Biochemist: Our antibody Fv covers a patch of strands and adjoining loops on a DUF2190 family protein from Moraxellaceae.

The target is: MANTTKSAIVAVTMLAMSELIGNRFVSAKGKQATADDPIFGIVPVDAKQGESVAVEILGVGIVESGGAIERGDKVGSDAQGCAVKSETGQFIALSSASGANEPVKVLLR

The starting binder is: VH: QVQLQQSGADLVRPGASVKLSCTASGFTDSAIYLHWVKQRPEQGLEWIGRILLENGLTKYAPKFQDKATLTADTSSNTAYLQLSSLTSEDTAVYYCGRLGEGMSWGQGTTLTVSS VL: DIVMTQSQKLMSTSVGDRVSITCKASQIVSNDLAWYQQKPGQSPKPLIYLATNRDTGVPDRFTGSGSGTDFTLTINNVQSDDLADYFCLQHRAQPITFGAGTKLELK

In silico complex, binder last:
Amino acid sequence: MANTTKSAIVAVTMLAMSELIGNRFVSAKGKQATADDPIFGIVPVDAKQGESVAVEILGVGIVESGGAIERGDKVGSDAQGCAVKSETGQFIALSSASGANEPVKVLLR
Amino acid sequence: QVQLQQSGADLVRPGASVKLSCTASGFTDSAIYLHWVKQRPEQGLEWIGRILLENGLTKYAPKFQDKATLTADTSSNTAYLQLSSLTSEDTAVYYCGRLGEGMSWGQGTTLTVSS
Amino acid sequence: DIVMTQSQKLMSTSVGDRVSITCKASQIVSNDLAWYQQKPGQSPKPLIYLATNRDTGVPDRFTGSGSGTDFTLTINNVQSDDLADYFCLQHRAQPITFGAGTKLELK
């Protein structure tokens, strides 16, 4: 079996300061990222406020798209923590999405 | 192109549970959502939920949270829809599908719940 | 939940006609709207994605238009093979929701 797309990911534990939706970006404040937030990482599972959650910060992560994305695009967060094409985005898309609500692989570095 | 092969038609009694399957092929990557949709002639199409094959993370439509359980086996690229406490309201055709350039659909599985 | 409304349940037409099927979302869905065709006993077949793009193999006579909340599927030069149910679907927000469908039939 070829392991084609997911690398080992460094994760750190963070206290969820709000409800977090999995496969979306999270800010260093422990809240779901918005468009203006510096992105801390990707939360891979849902979390309730007050729960400890692993946040992926390095490697290749999977983020729900907020719109169409092409492989190679720079991506950042939309208002709901989903990946969108952004000229100022922190991350690089490693796969494509033809619209919202699709999984996109992003390189976190 | 991803191909979706669903399990065959099933006839079950009220109160039982059933597990329907959907196997994806034609791709090299488990970073895909598989969606489940219920279709009844009078009620149209209803989204049940979706699952990420890579890690099993699910989302459910609120009306199906207590009826449906989605699981996946990454080694076989197979998603499962379990329906519990079956009633006549669960008689329907169930589709799995993948968003992409348009939504690709499996062939459907007819479930009949009959006393 | 975003409600998708197809106000036309049934449309009668003739071969060669131009037909427009509408779909209205209760909230903005941007371009995250798709159109599907379904014939009796078959699974739905994708026609249009991202509101305006034809899926692979879809004839040019199918055209999607609109954005935001108001969307239209137009079928030019209707053929007998186009007689089917047509559904819109939004994938902007979860839960994903569908229009109730528009049945296209011959006069």
């Amino acid at each position: 079996m070829a392991n084609t797309t997911k690398s080992a990911i460094v994760a750190v534990t963070m206290l969820a300061m709000s409800e977090l939706i999995g496969n979306r970006f999270v800010s260093a404040k422990g809240k779901q990222a918005t468009a203006d937030d510096p992105i801390f990482g990707i939360v891979p599972v849902d979390a309730k406020q007050g729960e400890s959650v692993a946040v992926e910060i390095l490697g290749v992560g999977i983020v729900e798209s907020g719109g169409a994305i092409e492989r190679g695009d720079k991506v950042g967060s939309d208002a709901q923590g989903c990946a969108v094409k952004s000229e100022t985005g922190q991350f690089i898309a490693l796969s494509s999405a033809s619209g919202a609500n699709e999984p996109v692989k992003v390189l976190l570095r | 192109q991803v191909q979706l092969q669903q399990s065959g038609a099933d006839l079950v009694r009220p109160g039982a549970s059933v597990k329907l399957s959907c196997t994806a092929s034609g791709f090299t990557d488990s970073a895909i959502y598989l969606h489940w949709v219920k279709q009844r002639p009078e009620q149209g199409l209803e989204w049940i939920g979706r699952i990420l094959l890579e890690n099993g993370l699910t989302k459910y439509a609120p009306k199906f949270q207590d009826k449906a359980t989605l699981t996946a086996d990454t080694s076989s690229n197979t998603a499962y829809l379990q329906l519990s406490s079956l009633t006549s309201e669960d008689t329907a055709v169930y589709y799995c599908g993948r968003l992409g350039e348009g939504m690709s659909w499996g062939q459907g599985t007819t479930l009949t719940v009959s006393s | 939940d975003i409600v998708m409304t197809q106000s036309q349940k049934l449309m009668s037409t003739s071969v060669g006609d131009r037909v427009s099927i509408t779909c209205k979302a209760s909230q903005i869905v941007s371009n995250d709207l798709a159109w599907y065709q379904q014939k009796p006993g078959q699974s739905p077949k994708p026609l249009i994605y991202l509101a305006t793009n034809r899926d692979t193999g879809v004839p040019d006579r199918f055209t999607g238009s609109g954005s935001g909340t108001d969307f239209t599927l137009t079928i030019n030069n209707v053929q007998s093979d186009d007689l089917a149910d047509y559904f819109c679907l939004q994938h902007r927000a979860q839960p994903i929701t569908f229009g109730a469908g528009t049945k296209l039939e011959l006069k």

What does that surface offer?

Structural biologist: Nonpolar I62 and P103 lie among charged E64, E102 and K105 and polar N23 and N101. Binder residues carry HC or LC for heavy or light chain, unprefixed residues are the target's, and numbering is sequential along each chain. All structures and binding changes here are computed predictions, not observations.

Biochemist: The first step is LC R92->Y in CDR-L3. The arginine hydrogen-bonds to the G66 backbone, and its own backbone bonds to N101. Does the binder attach better afterwards?

Structural biologist: No, it is predicted to attach less well. The backbone bond survives, but the G66 bond goes, as does one from LC Q94 to N101. A bulky, neutral ring may fit poorly here. The start remains the parent, our best design so far.

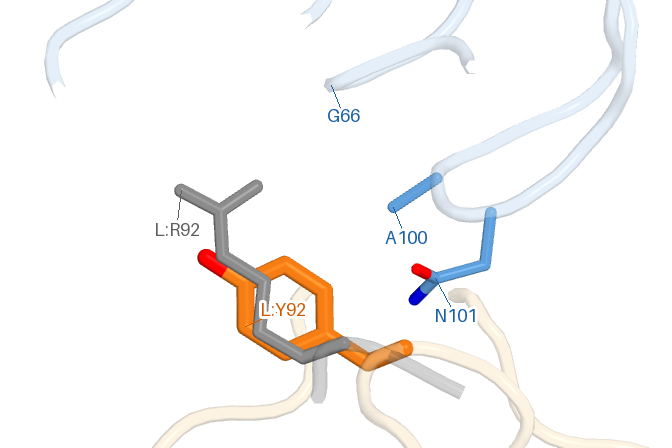
LC R92->Y near G66, A100 and N101, with the old side chain gray, the new one orange and target residues blue. Throughout, dashed lines are the polar contacts of just the one model drawn; the text follows the consensus of the predictions, so the two can differ.

Biochemist: HC K59 in CDR-H2 only grazes I21 and D46. Does HC K59->G hurt binding?

Structural biologist: Yes, it hurts predicted binding. Glycine makes no lasting contact, and may loosen the backbone or forfeit a weak attraction to D46.

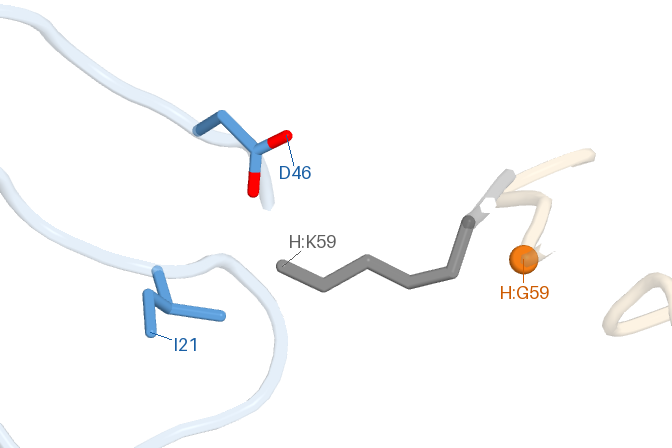
HC K59->G with target I21 and D46.

Biochemist: HC A31 in CDR-H1 rests against I62 and K105. Is binding worse or better with HC A31->G?

Structural biologist: Worse, in the model. Glycine merely brushes P103 and K105, and HC L52 loses its contact with P103. The alanine methyl probably fills a small space that helps seat both loops.

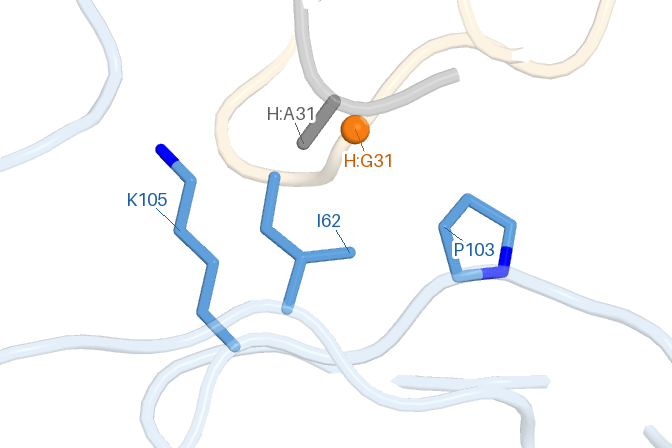
HC A31->G with target I62, P103 and K105.

Biochemist: Consider HC L57->H in CDR-H2, where leucine lies against G22 and N23. Does it raise, lower or preserve binding?

Structural biologist: It raises predicted binding, giving a new parent. Histidine keeps both contacts and adds hydrogen bonds to N23 and D46, while HC N55 gains one to the P44 backbone. The ring seems to satisfy polar groups that leucine can only cover.

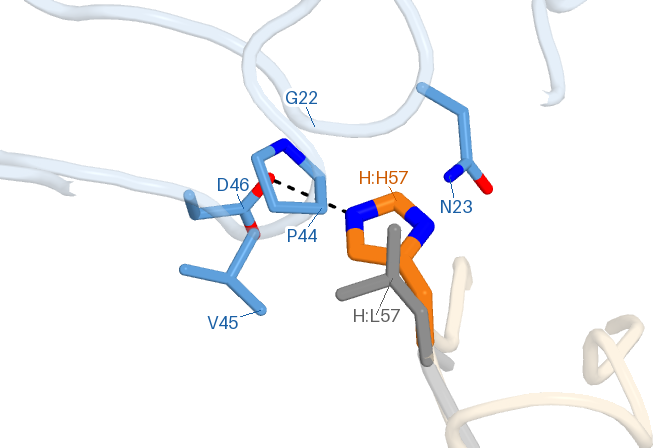
HC L57->H with target G22, N23, P44 and D46.

Biochemist: HC Y33 in CDR-H1 lies across N101, E102 and P103, and HC L99 in CDR-H3 skims N101 and E102. What is the net effect of HC Y33->R with HC L99->M?

Structural biologist: A large net loss in computed binding. Yet arginine forms a salt bridge with E64 and bonds to the N101 backbone, and methionine contacts E102. Burying a charge beside HC R50, the existing partner of E64, may be costly, but neither mutation can be blamed alone.

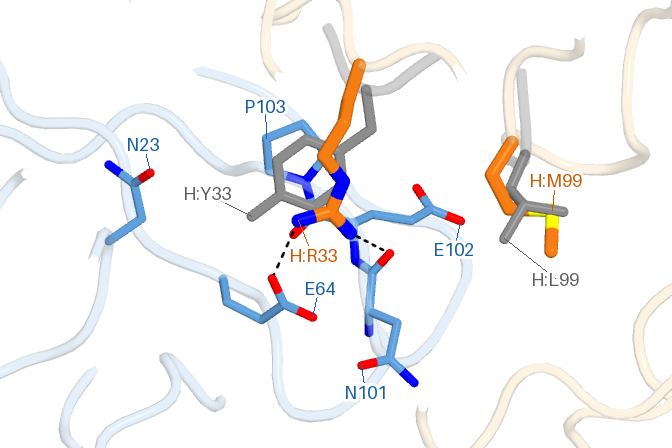
HC Y33->R and HC L99->M with target E64, N101, E102 and P103.

Biochemist: Does HC Y33->F, changing that same ring over N101, E102 and P103, give the target a stronger partner than the parent?

Structural biologist: No, an equivalent one by prediction, so tyrosine stays. Phenylalanine covers the same residues plus E64, though HC H57 loses hold of N23. The ring apparently matters more than its hydroxyl.

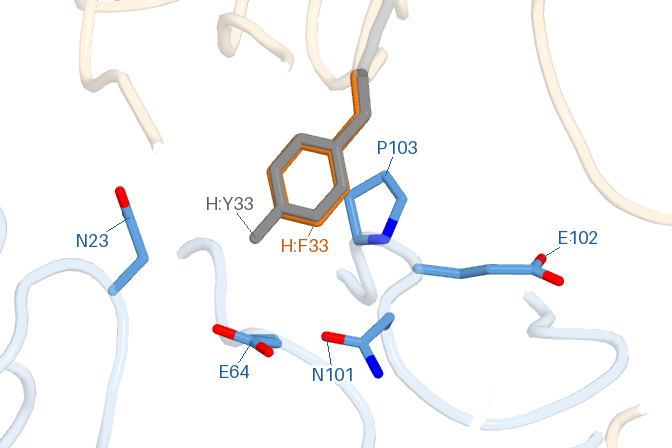
HC Y33->F with target E64, N101, E102 and P103.

Biochemist: Next come HC G100->H in CDR-H3 and LC R92->K. The glycine's backbone bonds to E102, and the arginine has its bonds to G66 and N101. Does the binder attach better?

Structural biologist: Yes, it is predicted to attach better, and both mutations enter the parent. Histidine hydrogen-bonds to E102, while lysine keeps only the backbone bond to N101. HC A31 and HC L52 settle onto P103, and HC D29 switches its salt bridge from K105 to R71. The credit cannot be divided, but the G66 bond looks dispensable in this combination.

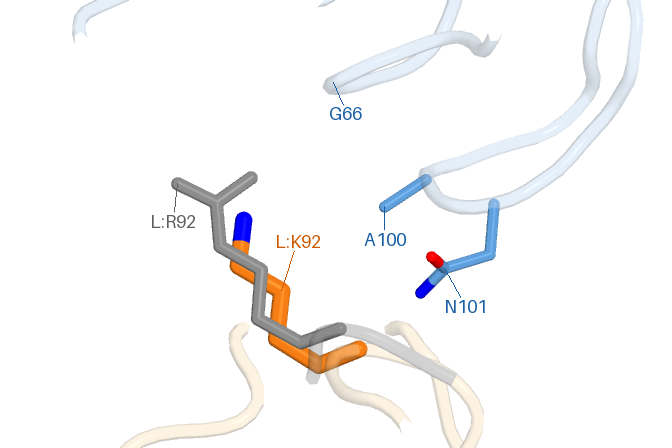
LC R92->K with target G66, A100 and N101.

Biochemist: HC H57 touches G22 and bonds to N23 and D46, whereas HC G102 in CDR-H3 has no stable contact. Does HC H57->N with HC G102->A hurt binding?

Structural biologist: Yes, modelled binding suffers. Asparagine bonds to N23 and the P44 backbone but gives up G22 and D46, and HC N55 loses a bond to N23. Those losses may explain it, although the alanine, also out of contact, could disturb its loop.

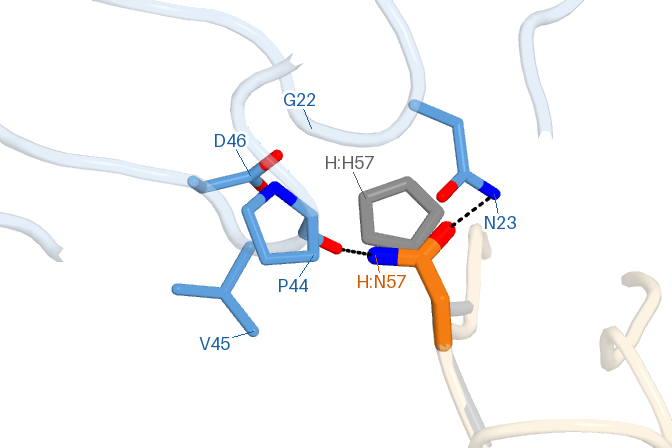
HC H57->N with target G22, N23, P44 and D46.

Biochemist: In CDR-H1, HC F27 has no persistent contact and HC D29 pairs with R71. Is binding worse or better with HC F27->D and HC D29->S?

Structural biologist: Neither; the prediction is unchanged, and so is the parent. The new aspartate finds no partner, and serine bonds through its backbone to K105. The salt bridge seems replaceable.

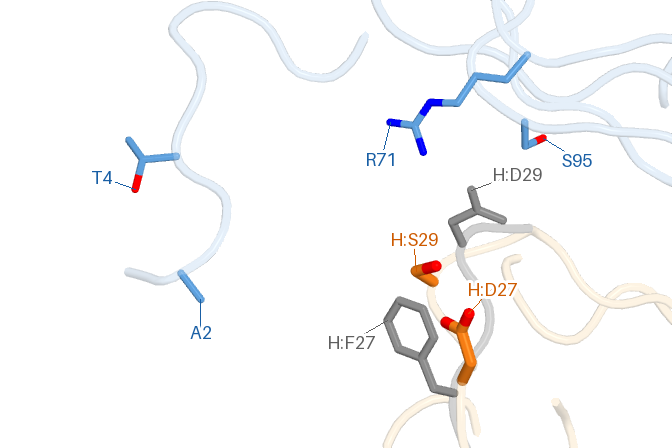
HC F27->D and HC D29->S with target A2, T4, R71 and S95.

Biochemist: Consider HC T28->S with HC A31->D in that loop. Threonine grazes N3, and alanine sits on I62 and P103. Does the pair raise, lower or preserve binding?

Structural biologist: It lowers predicted binding sharply. Serine has no steady contact, and aspartate lies against I62 and K105. Hydrogen bonds from HC Y33 to E64 and HC N55 to N23 disappear. I suspect the cost of stripping water from a carboxylate beside I62, though this step does not isolate it.

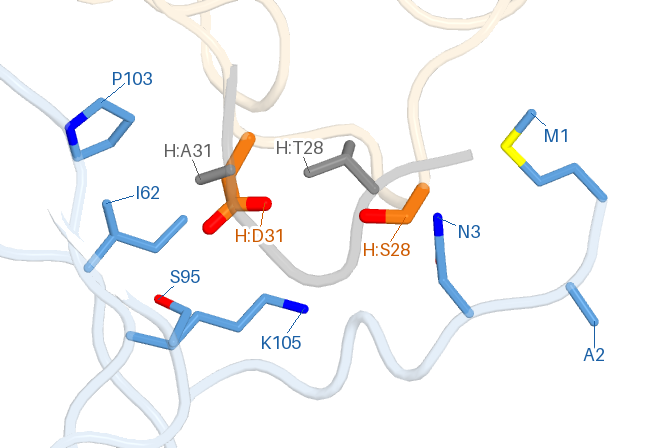
HC T28->S and HC A31->D with target N3, I62, P103 and K105.

Biochemist: What is the net effect of HC T28->N alone, at that glancing contact with N3?

Structural biologist: No net effect is predicted, and threonine stays. Asparagine touches N3 just as lightly. That tolerance hints that the aspartate is the trouble in the previous step.

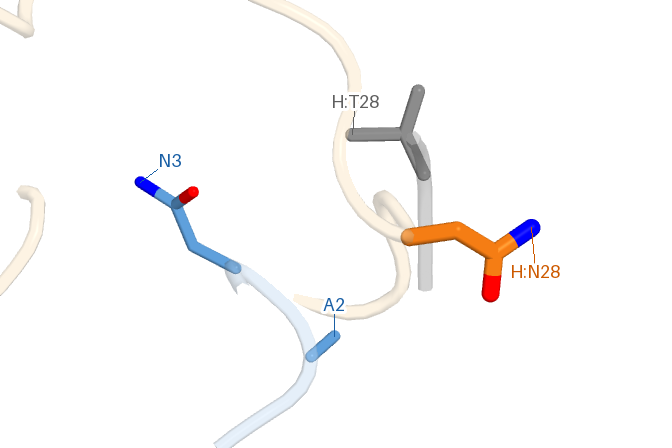
HC T28->N with target A2 and N3.

Biochemist: HC L99 now presses on E102, while LC I96 in CDR-L3 makes no lasting contact. Does HC L99->N with LC I96->F give the target a stronger partner?

Structural biologist: Yes, a stronger one in the model, and both join the parent. Asparagine only brushes E102, but phenylalanine reaches N101, and LC Q94 gains a hydrogen bond to E64. The ring may fill a gap, and a polar neighbour may suit E102, but neither mutation appears alone.

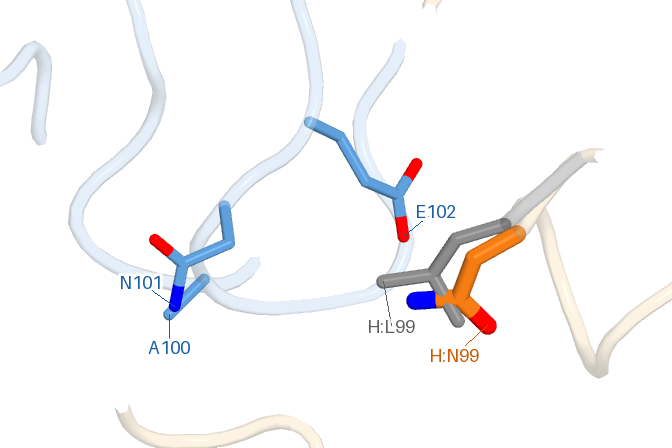
HC L99->N with target A100, N101 and E102.

Biochemist: HC S30 in CDR-H1 lightly touches S95, S96 and K105. After HC S30->L, does the binder attach better?

Structural biologist: No, it is expected to attach about as before, so serine stays. Leucine makes no steady contact, which suggests it finds no surface to bury itself against.

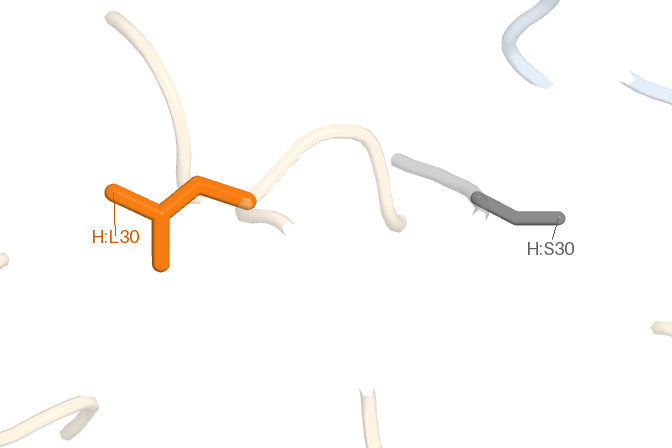
HC S30->L, with the old binder laid onto the new pose and no target residue near enough to draw.

Biochemist: HC E101 in CDR-H3 rests on S98 and bonds to it through its own backbone. Does HC E101->K hurt binding?

Structural biologist: No, computed binding is essentially unchanged, and the parent stands. Lysine keeps both interactions, probably because neither depends on charge.

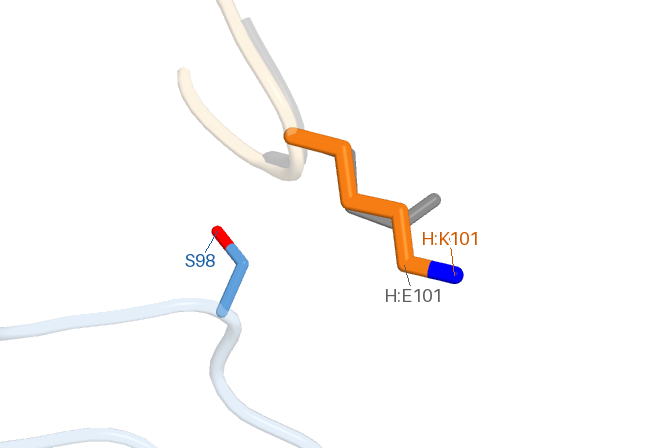
HC E101->K with target S98.

Biochemist: HC D29 pairs with R71 and makes a backbone bond to K105, while HC L52 in CDR-H2 covers I62 and P103. Is binding worse or better with HC D29->G and HC L52->F?

Structural biologist: Far worse, by prediction. No reliable arrangement of the complex emerges, so contacts cannot explain it. Phenylalanine might crowd the patch, or glycine might slacken CDR-H1.

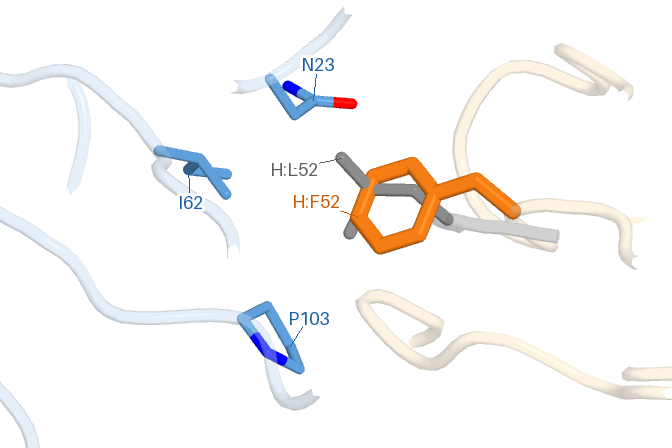
HC L52->F with target N23, I62 and P103.

Biochemist: Consider HC E54->D in CDR-H2, where glutamate leans on I62. Does it raise, lower or preserve binding?

Structural biologist: It preserves predicted binding and is not kept. Aspartate still touches I62 and adds a salt bridge with K6, but HC A31 slips off P103. The changes may cancel, and exposed salt bridges often add little.

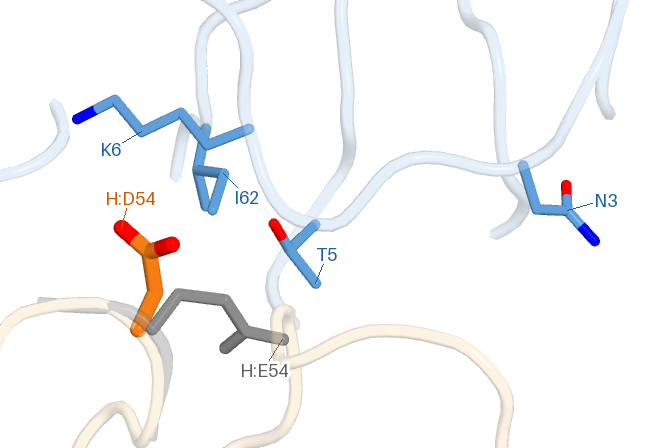
HC E54->D with target N3, T5, K6 and I62.

Biochemist: Which design is best overall?

Structural biologist: The one carrying HC L57->H, HC L99->N, HC G100->H, LC R92->K and LC I96->F. It is predicted to bind far better than the start, with a confidently modelled interface.

Its sequence is: VH: QVQLQQSGADLVRPGASVKLSCTASGFTDSAIYLHWVKQRPEQGLEWIGRILLENGHTKYAPKFQDKATLTADTSSNTAYLQLSSLTSEDTAVYYCGRNHEGMSWGQGTTLTVSS VL: DIVMTQSQKLMSTSVGDRVSITCKASQIVSNDLAWYQQKPGQSPKPLIYLATNRDTGVPDRFTGSGSGTDFTLTINNVQSDDLADYFCLQHKAQPFTFGAGTKLELK

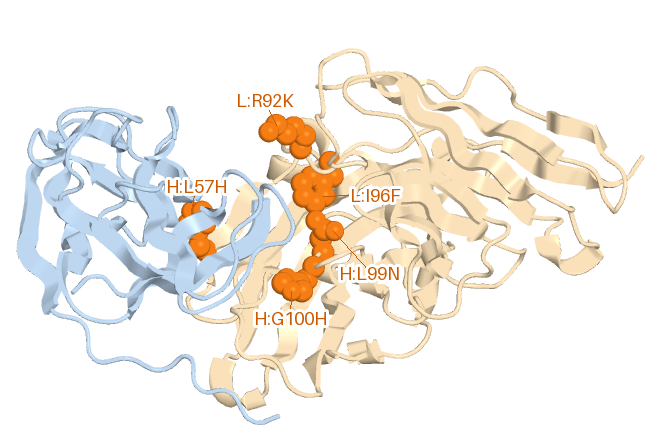
The whole final complex, with the target pale blue, the binder pale orange and side chains that differ from the start as orange spheres.

Biochemist: So what does this target want from a binder?

Structural biologist: The predictions favor modest nonpolar side chains over I62 and P103, as with HC A31 and HC L52, and an aromatic ring at HC 33 across N101 to P103. Around these they favor polar partners: HC H57 for N23 and D46, the one gain traced to a single mutation, and HC R50 and LC Q94 for E64, though those two are never varied. HC H100 bonding to E102 is favored together with LC K92, and LC F96 against N101 together with HC N99.

HC 28, 30, 54 and 101 each accept a substitution without predicted benefit. The predictions argue against glycine at HC 31 or HC 59 and tyrosine at LC 92. From paired mutations only, they also caution against aspartate at HC 31, arginine at HC 33, phenylalanine at HC 52 and asparagine at HC 57. Overall, they favor a close fit with well-placed hydrogen bonds over extra salt bridges.